# Fitting a minibinder to a leucine-rich site on a tail protein

The target, a tail protein from Pseudomonadota, poses a problem of mixed chemistry. Its site combines leucine-rich helices with a loop containing proline, glycine and lysines. A binder has to cover the nonpolar surface without leaving nearby charges and backbone groups cut off from both water and bonding partners. The binder here is a helical miniprotein of 65 residues.

Target sequence: MTRTKANLAASTAIATAATPEVRTVTLDAPFTRGETKIETVLVRKPKSGSLRGLSLSGLLNLEYGALETLLPRITDPMLSKQDIANLDPADLTQLGSEVMDFLLPKGAKQDLSQRT

Starting binder sequence: SKNKDRVLKRLKKKYIKFMPEEDADEIVETIKLFPIEEDEEQLEQIFAQIFRIYKKKVNRRANNQ

The two are predicted to dock like this:
Amino acid sequence: MTRTKANLAASTAIATAATPEVRTVTLDAPFTRGETKIETVLVRKPKSGSLRGLSLSGLLNLEYGALETLLPRITDPMLSKQDIANLDPADLTQLGSEVMDFLLPKGAKQDLSQRT
Amino acid sequence: SKNKDRVLKRLKKKYIKFMPEEDADEIVETIKLFPIEEDEEQLEQIFAQIFRIYKKKVNRRANNQ
């Protein structure tokens, strides 16, 4: 053969070690902030400093207070608390889902990563 | 209790029966990012909650077959 299914090891290791993990969220309900239209939001993997004052359980349950506190620290463009308060509920839920995926092992995420 | 590392090590040993060890290691590291949970009962509850969500995502992959 052989069709070697183990040939991916080097590529996977490089991607895991070198690149910061960032997720892109396309908003169902884009909004305008000043002269800027916000249509997509990048969500970065949180670092320990971004998690201060937050409950892991609150984030896993997508609790509003937890998301309102965390999202400004890890979004680009940065979402203010006012922006978050005015989000379409579906968009807030999608942003929270990306946060939750960062908190789960790669095994769960990588098994589902073909969909993103 | 300030034996967070000891409790997490014990919980990891419990859960590697149900998941790959590297996934359990990632859960331990994720819990350590949060400076608050030091009570043994809280650590058990949060580990169990993460595991439940983990299994749901793994089972969803199987159901997409």
């Amino acid at each position: 053969m052989t069709r070697t299914k183990a040939n991916l090891a080097a590529s996977t290791a490089i991607a895991t070690a070198a690149t910061p993990e960032v997720r892109t969220v396309t908003l169902d309900a884009p909004f305008t902030r000043g002269e800027t239209k916000i249509e997509t939001v990048l969500v970065r993997k949180p670092k320990s400093g971004s998690l201060r004052g937050l409950s892991l359980s609150g984030l896993l349950n997508l609790e509003y207070g937890a998301l309102e506190t965390l999202l400004p620290r890890i979004t680009d463009p940065m979402l203010s608390k006012q922006d978050i308060a005015n989000l379409d509920p579906a968009d807030l839920t999608q942003l929270g889902s990306e946060v939750m995926d960062f908190l789960l092992p790669k095994g769960a995420k990588q098994d589902l990563s073909q969909r993103t | 209790s300030k034996n967070k590392d000891r409790v997490l090590k014990r919980l990891k040993k419990k859960y590697i029966k149900f998941m790959p060890e590297e996934d359990a290691d990632e859960i331990v590291e994720t819990i350590k990012l949060f400076p608050i949970e030091e009570d043994e009962e809280q650590l058990e509850q949060i580990f169990a909650q993460i595991f439940r969500i983990y299994k749901k995502k793994v089972n969803r992959r199987a159901n997409n077959q």

All structures and binding effects described here are computed, and none is measured. Each variant is compared with the parent sequence, meaning the best design up to that point. Mutations are always in the binder.

## The rim of the interface

The first variant changes leucine 33 to alanine and lysine 57 to glutamate. In the parent sequence, Leu33 on helix 2 rests against target Leu51. Lys57 on helix 3 forms a salt bridge with target Asp101 and lies against Leu104 and Leu112.

Given both mutations, the binder will likely bind about as well as before, and neither is kept. Ala33 only grazes target Ser48 and Leu51, while Glu57 loses the salt bridge and lies against target Leu104 and Ala108. Binder Arg61 moves from target Asp111 to Lys109. The lost contacts may be dispensable, or the new ones may compensate.

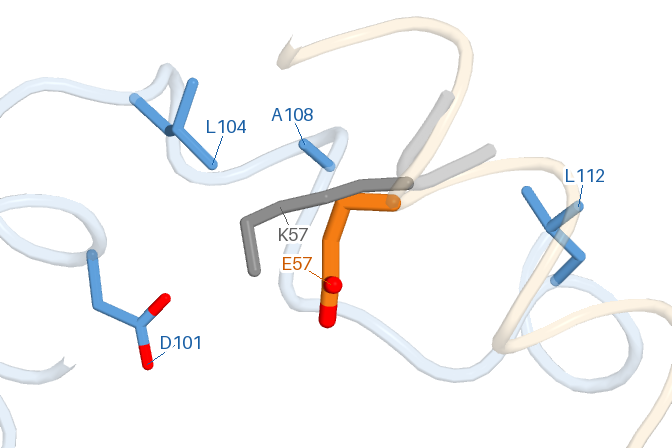
Lysine 57 to glutamate, with the old side chain in gray, the new one in orange, and target Asp101, Leu104, Ala108 and Leu112 in blue. Throughout, dashed lines are the polar contacts of just the one model drawn; the discussion ignores those that don't recur across predictions.

The next variant pairs aspartate 23 to tyrosine with arginine 61 to asparagine. Asp23, on helix 2, contacts target Pro105 and hydrogen-bonds to the backbone of Gly107. Arg61, on helix 3, touches target Asp111.

The pair is predicted to reduce affinity and is dropped. The binder cannot be placed reliably on the target, so there are no new contacts to interpret, and neither mutation can be blamed alone.

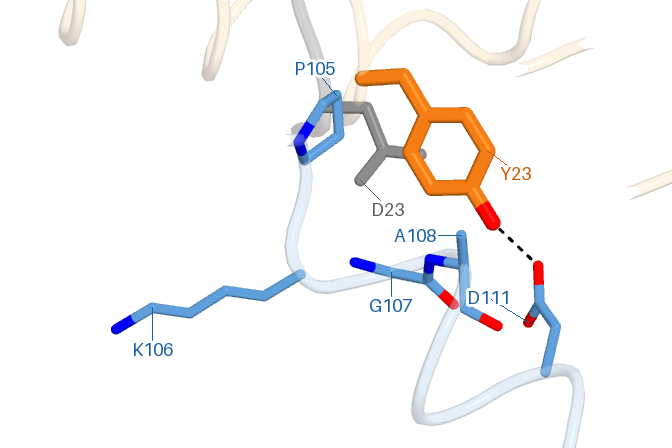
Aspartate 23 to tyrosine, beside target Pro105, Lys106, Gly107, Ala108 and Asp111.

## The binder loop and helix 3

Mutating isoleucine 36 to glutamate replaces a loop residue that only brushes target Leu54.

The modeled complex suggests tighter binding, and this variant becomes the parent sequence. Glu36 has no lasting contact with the target, but its neighbor Glu37 gains a hydrogen bond to the backbone of target Leu56. The benefit may be indirect, with a water-loving side chain letting the loop settle differently.

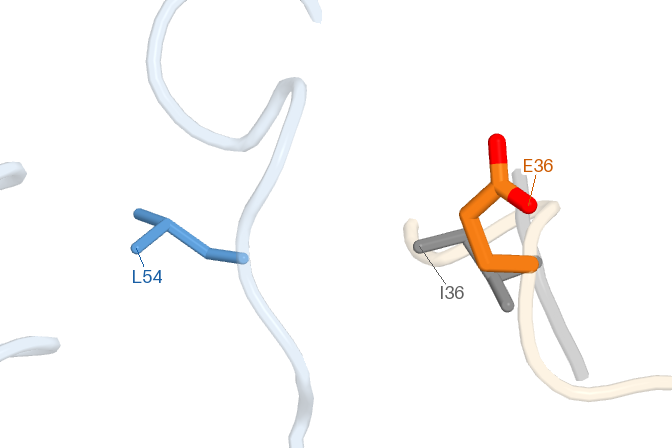
Isoleucine 36 to glutamate, near target Leu54.

On helix 3, isoleucine 53 to leucine moves the branch point of a side chain that sits against target Leu60 and Leu104.

With this mutation, binding is expected to stay about the same, so the parent sequence stands. Leu53 meets target Met100 and Leu104. Binder Val58 gains contact with target Ala108, while binder Lys57 loses target Leu104. This looks like an even exchange of nonpolar contacts.

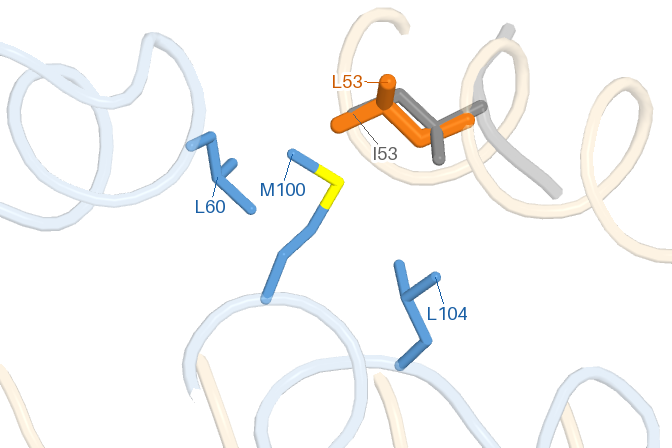
Isoleucine 53 to leucine, among target Leu60, Met100 and Leu104.

Back in the loop, glutamate 37 to leucine replaces the residue that hydrogen-bonds to the backbone of target Leu56.

The prediction classes this mutation as affinity-enhancing, and it joins Glu36 in the parent sequence. Leu37 nestles against target Leu56, and binder Val58 picks up target Ala108. Covering a leucine with another leucine is plausibly worth more than a hydrogen bond for which water competes.

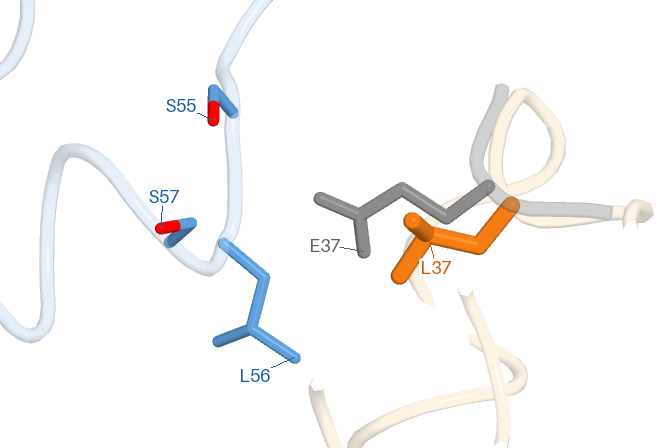
Glutamate 37 to leucine, alongside target Ser55, Leu56 and Ser57.

## The target's proline loop and leucine cluster

Aspartate 23 to lysine reverses the charge of a residue that leans on target Pro105.

The model points to looser binding, so Asp23 stays. Lys23 still touches the proline and adds a hydrogen bond to the backbone of target Lys106, while binder Val58 loses target Ala108. A long, positive side chain may be poorly suited to a target loop that already carries Lys106 and Lys109.

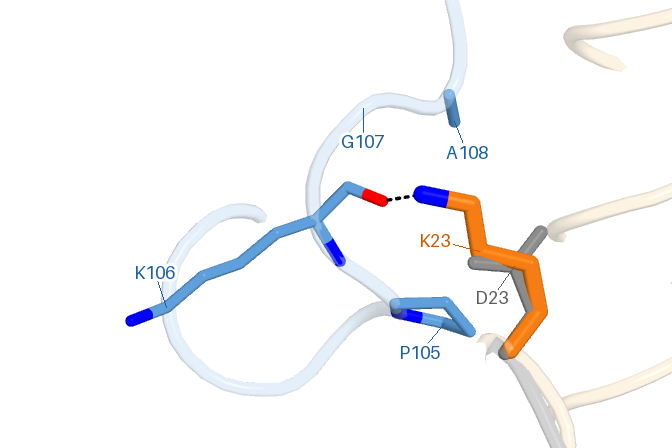
Aspartate 23 to lysine, with target Pro105, Lys106, Gly107 and Ala108.

Another variant combines phenylalanine 34 to histidine with isoleucine 46 to valine. Phe34, in the binder loop, sits among target Leu51, Leu54, Ser55, Leu56 and Leu59. Ile46, on helix 3, covers target Leu56 and Ser57.

A binder carrying both is predicted to bind far worse, and they are discarded. His34 retains only target Leu51 and Leu56, and Val46 only Leu56. A more polar ring and a shorter aliphatic side chain probably cover the leucines less well, although their separate effects are unknown.

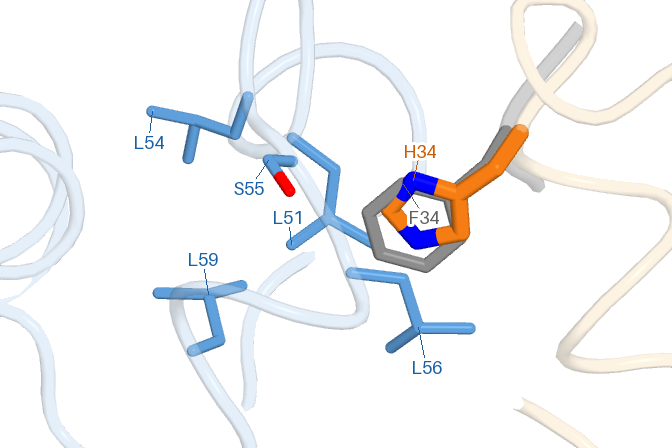
Phenylalanine 34 to histidine, among target Leu51, Leu54, Ser55, Leu56 and Leu59.

Aspartate 23 to leucine exchanges the carboxylate beside target Pro105 for a nonpolar group of similar shape.

The computed classification is strongly affinity-reducing, and the mutation is not kept. No dependable bound arrangement emerges, so contacts cannot explain the loss. Together with the lysine and tyrosine variants, the result suggests that this position prefers a short, acidic side chain.

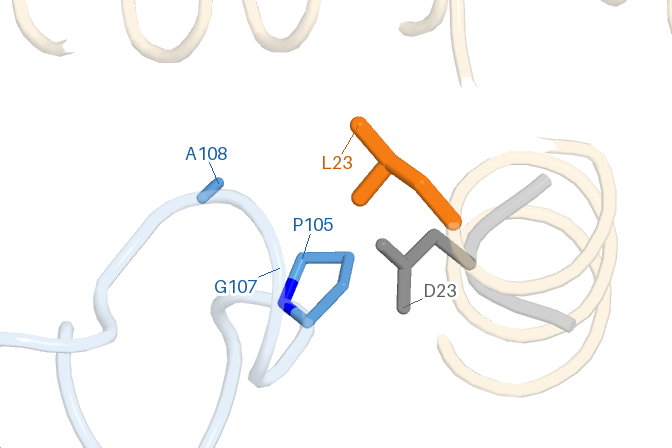
Aspartate 23 to leucine, near target Pro105, Gly107 and Ala108.

One turn along helix 2, isoleucine 27 to leucine alters another residue in contact with target Pro105.

The modeled complex indicates much looser binding, and Ile27 is retained. Leu27 scarcely reaches the proline. Binder Val58 also loses target Ala108, although binder Gln49 gains a hydrogen bond to target Ser57. Since the two side chains are isomers, the likely issue is shape, with isoleucine's branching better placed to meet the proline ring.

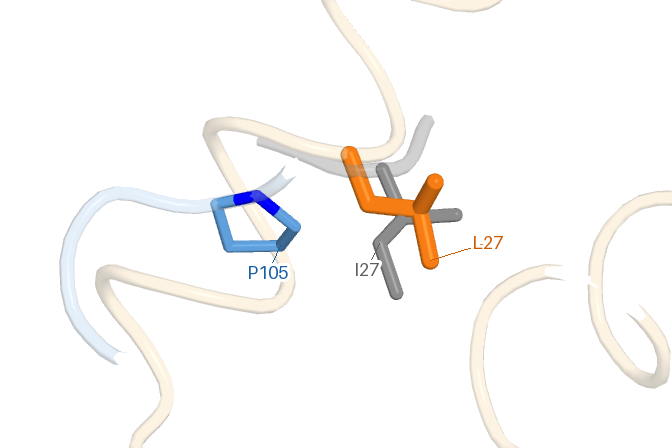
Isoleucine 27 to leucine, next to target Pro105.

Phenylalanine 34 to leucine removes the aromatic ring from among target Leu51, Leu54, Ser55, Leu56 and Leu59.

With leucine here, the binder is expected to bind far worse, so Phe34 remains. The model leaves the binder's placement uncertain, and the new contacts are unknown. Nonpolar character alone seems insufficient, perhaps because this position needs the ring's size and flat face.

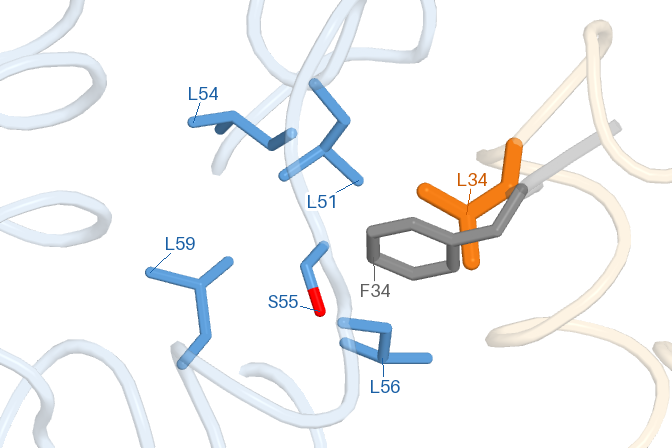
Phenylalanine 34 to leucine, with target Leu51, Leu54, Ser55, Leu56 and Leu59.

## Along the face of helix 3

Glutamine 49 to lysine adds a charge to a residue that lies across target Leu60 and hydrogen-bonds to Asn61.

The mutation is predicted to be roughly affinity-neutral and is not carried forward. Lys49 makes the same contacts, probably because both side chains offer a stretch of hydrocarbon ending in a hydrogen-bond donor.

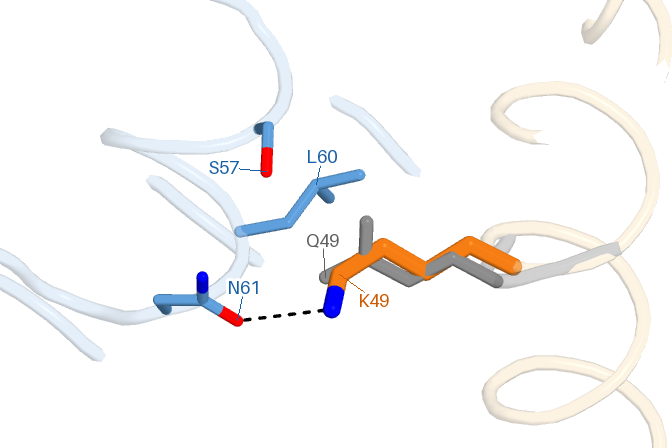
Glutamine 49 to lysine, beside target Ser57, Leu60 and Asn61.

Arginine 61 to methionine replaces a residue that, in the current parent sequence, hydrogen-bonds to the backbone of target Gly107.

The model suggests essentially unchanged binding, and Arg61 stays. Met61 gives up the hydrogen bond and rests on target Ala108. At this edge of the interface, either contact may be worth about as much as the other.

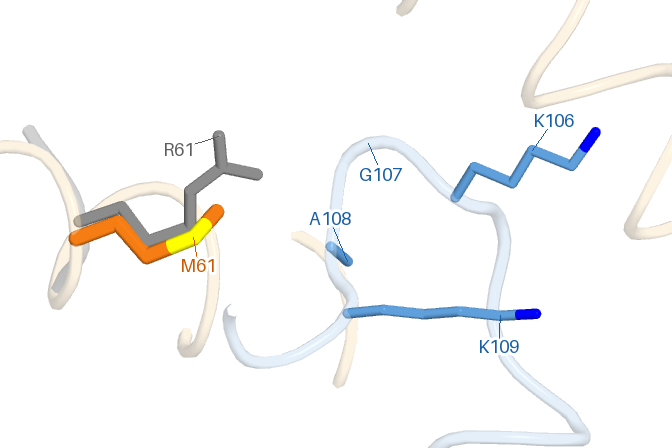
Arginine 61 to methionine, near target Lys106, Gly107, Ala108 and Lys109.

Tyrosine 54 to methionine puts a flexible chain in place of a ring that contacts target Pro105 and Ala108.

Given this mutation, the binder is predicted to bind worse, so Tyr54 is kept. Met54 touches the same residues, but binder Val58 loses target Ala108 and binder Arg61 loses its bond to target Gly107. Binder Gln49 gains a bond to target Ser57. The rigid ring may help hold this end of the helix against the target loop.

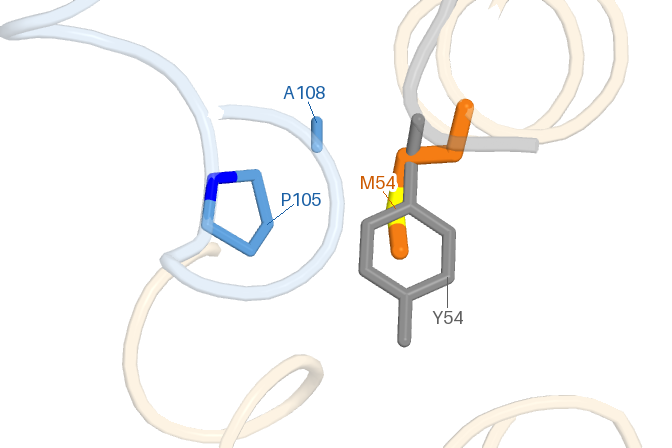
Tyrosine 54 to methionine, with target Pro105 and Ala108.

## The binder loop at the leucine cluster

Phenylalanine 34 to isoleucine introduces a branch close to the backbone, where the parent's ring meets target Leu51, Leu54, Ser55, Leu56 and Leu59.

The prediction classes it as strongly affinity-reducing, and it is set aside. Ile34 reaches only target Leu51 and Leu56, and binder Leu37 comes away from target Leu56. New hydrogen bonds between binder Gln49 and target Ser57 apparently cannot make up for the poorer filling of the cluster.

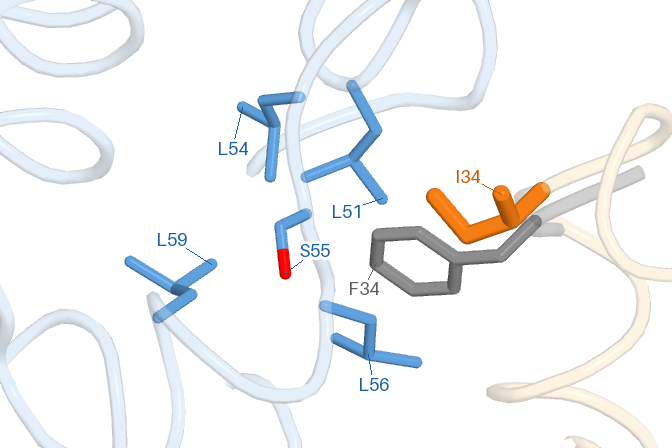
Phenylalanine 34 to isoleucine, among target Leu51, Leu54, Ser55, Leu56 and Leu59.

Phenylalanine 34 to tyrosine adds a hydroxyl to the ring that occupies this same cluster.

The modeled complex suggests much weaker binding, and the parent sequence is unchanged. Tyr34 keeps target Leu51 and Leu56 but loses Leu54, Ser55 and Leu59. The hydroxyl may lack room or a polar partner among the leucines, pushing the ring out of position.

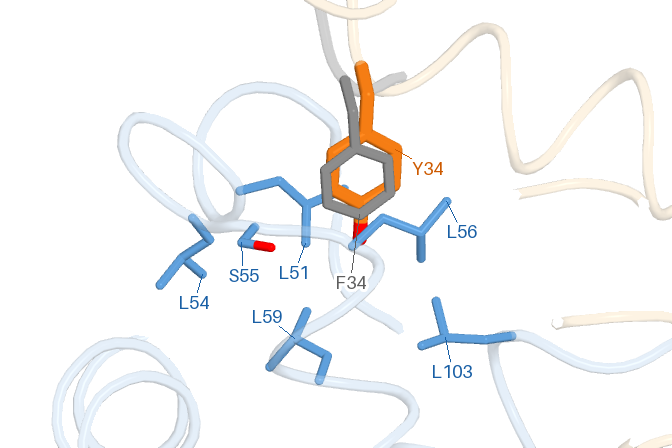
Phenylalanine 34 to tyrosine, with target Leu51, Leu54, Ser55, Leu56, Leu59 and Leu103.

## The middle of helix 3 and the edge of helix 2

Isoleucine 50 to glutamate comes together with isoleucine 53 to valine. In the parent sequence, Ile50 touches target Leu60, and Ile53 spans target Leu60, Met100 and Leu104.

With both mutations, binding is expected to be far worse, and neither is kept. The complex has no trustworthy geometry to inspect. Burying a carboxylate against leucine is a plausible cost, but the shorter valine may also contribute.

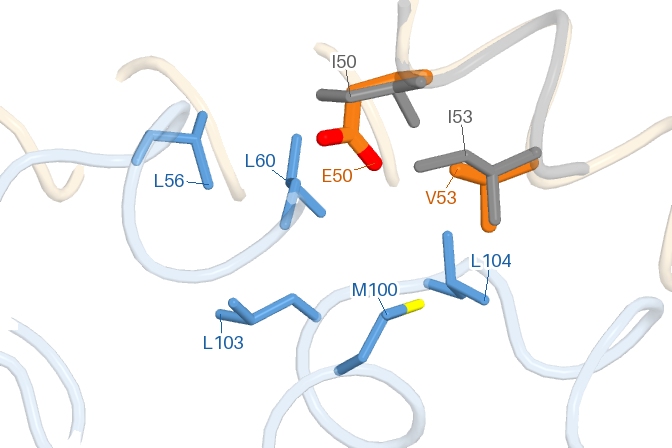
Isoleucine 50 to glutamate and isoleucine 53 to valine, laid onto the parent's pose beside target Leu56, Leu60, Met100, Leu103 and Leu104.

At the same positions, another variant takes isoleucine 50 to methionine and isoleucine 53 to leucine. Both isoleucines contact target Leu60, and the second also reaches target Met100 and Leu104.

The computed classification is affinity-enhancing, and both mutations enter the parent sequence. Met50 extends from target Leu60 to Leu104, while Leu53 keeps its predecessor's partners. Binder Lys57 gains a hydrogen bond to the backbone of target Pro105. Binder Glu26 and Tyr54 stop packing against target Lys106 and Ala108, respectively, and binder Arg61 loses its bond to target Gly107. Methionine's longer reach is a plausible explanation, since Leu53 alone is about neutral in an earlier parent, but Met50 is not tested alone and the two may cooperate.

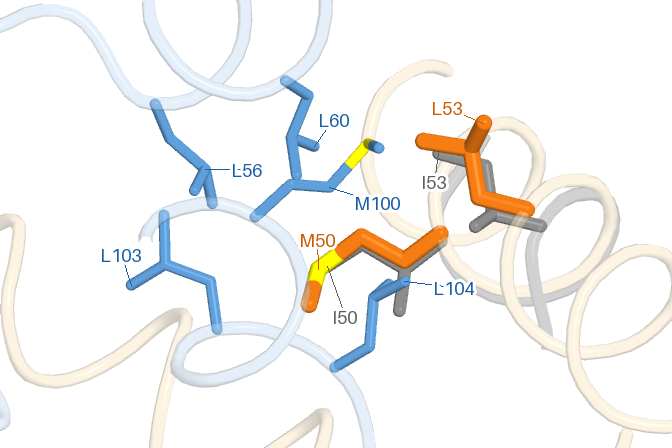
Isoleucine 50 to methionine and isoleucine 53 to leucine, beside target Leu56, Leu60, Met100, Leu103 and Leu104.

On helix 2, glutamate 22 to lysine reverses the charge of a residue that only skims target Gln110.

The model suggests no appreciable change in binding, so Glu22 stays. Lys22 has the same marginal contact, and the position is probably too peripheral for its charge to matter much.

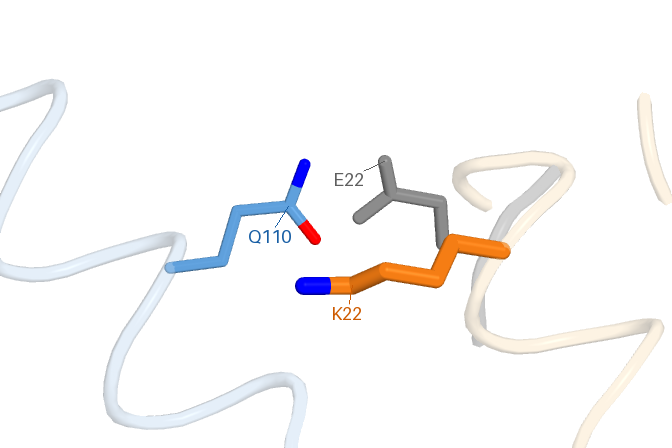
Glutamate 22 to lysine, near target Gln110.

## The whole interface

The best design overall carries isoleucine 36 to glutamate, glutamate 37 to leucine, isoleucine 50 to methionine and isoleucine 53 to leucine. It is predicted to bind far better than the starting design, and its interface is modeled with confidence.

Final binder sequence: SKNKDRVLKRLKKKYIKFMPEEDADEIVETIKLFPELEDEEQLEQIFAQMFRLYKKKVNRRANNQ

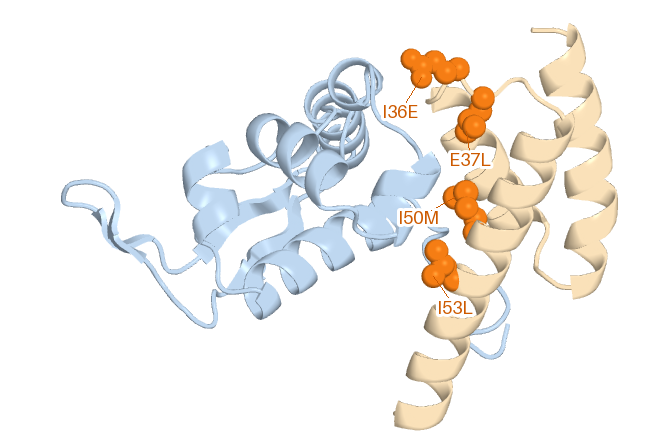
The final complex, with the target in pale blue, the binder in pale orange, and side chains that differ from the start as orange spheres.

The predictions favor closely fitted nonpolar side chains over the target's leucines. Binder position 34 calls for phenylalanine, set among target Leu51, Leu54, Leu56 and Leu59. Nearby, binder Leu37 and Ile46 cover target Leu56, while position 36 does better with glutamate than with isoleucine. On helix 3, the favored pair is Met50 with Leu53, spanning target Leu60, Met100 and Leu104.

Around target Pro105, the predictions favor a short acid at binder position 23, isoleucine at 27 and the tyrosine ring at 54. Binder positions 22, 33, 49, 57 and 61 appear more forgiving, each accepting a substitution with little net predicted effect.

The models argue against aliphatic or more polar replacements for binder Phe34, lysine or leucine at 23, leucine at 27, methionine at 54, and glutamate at 50 combined with valine at 53. At positions 27 and 34, even a conservative mutation carries a large predicted cost.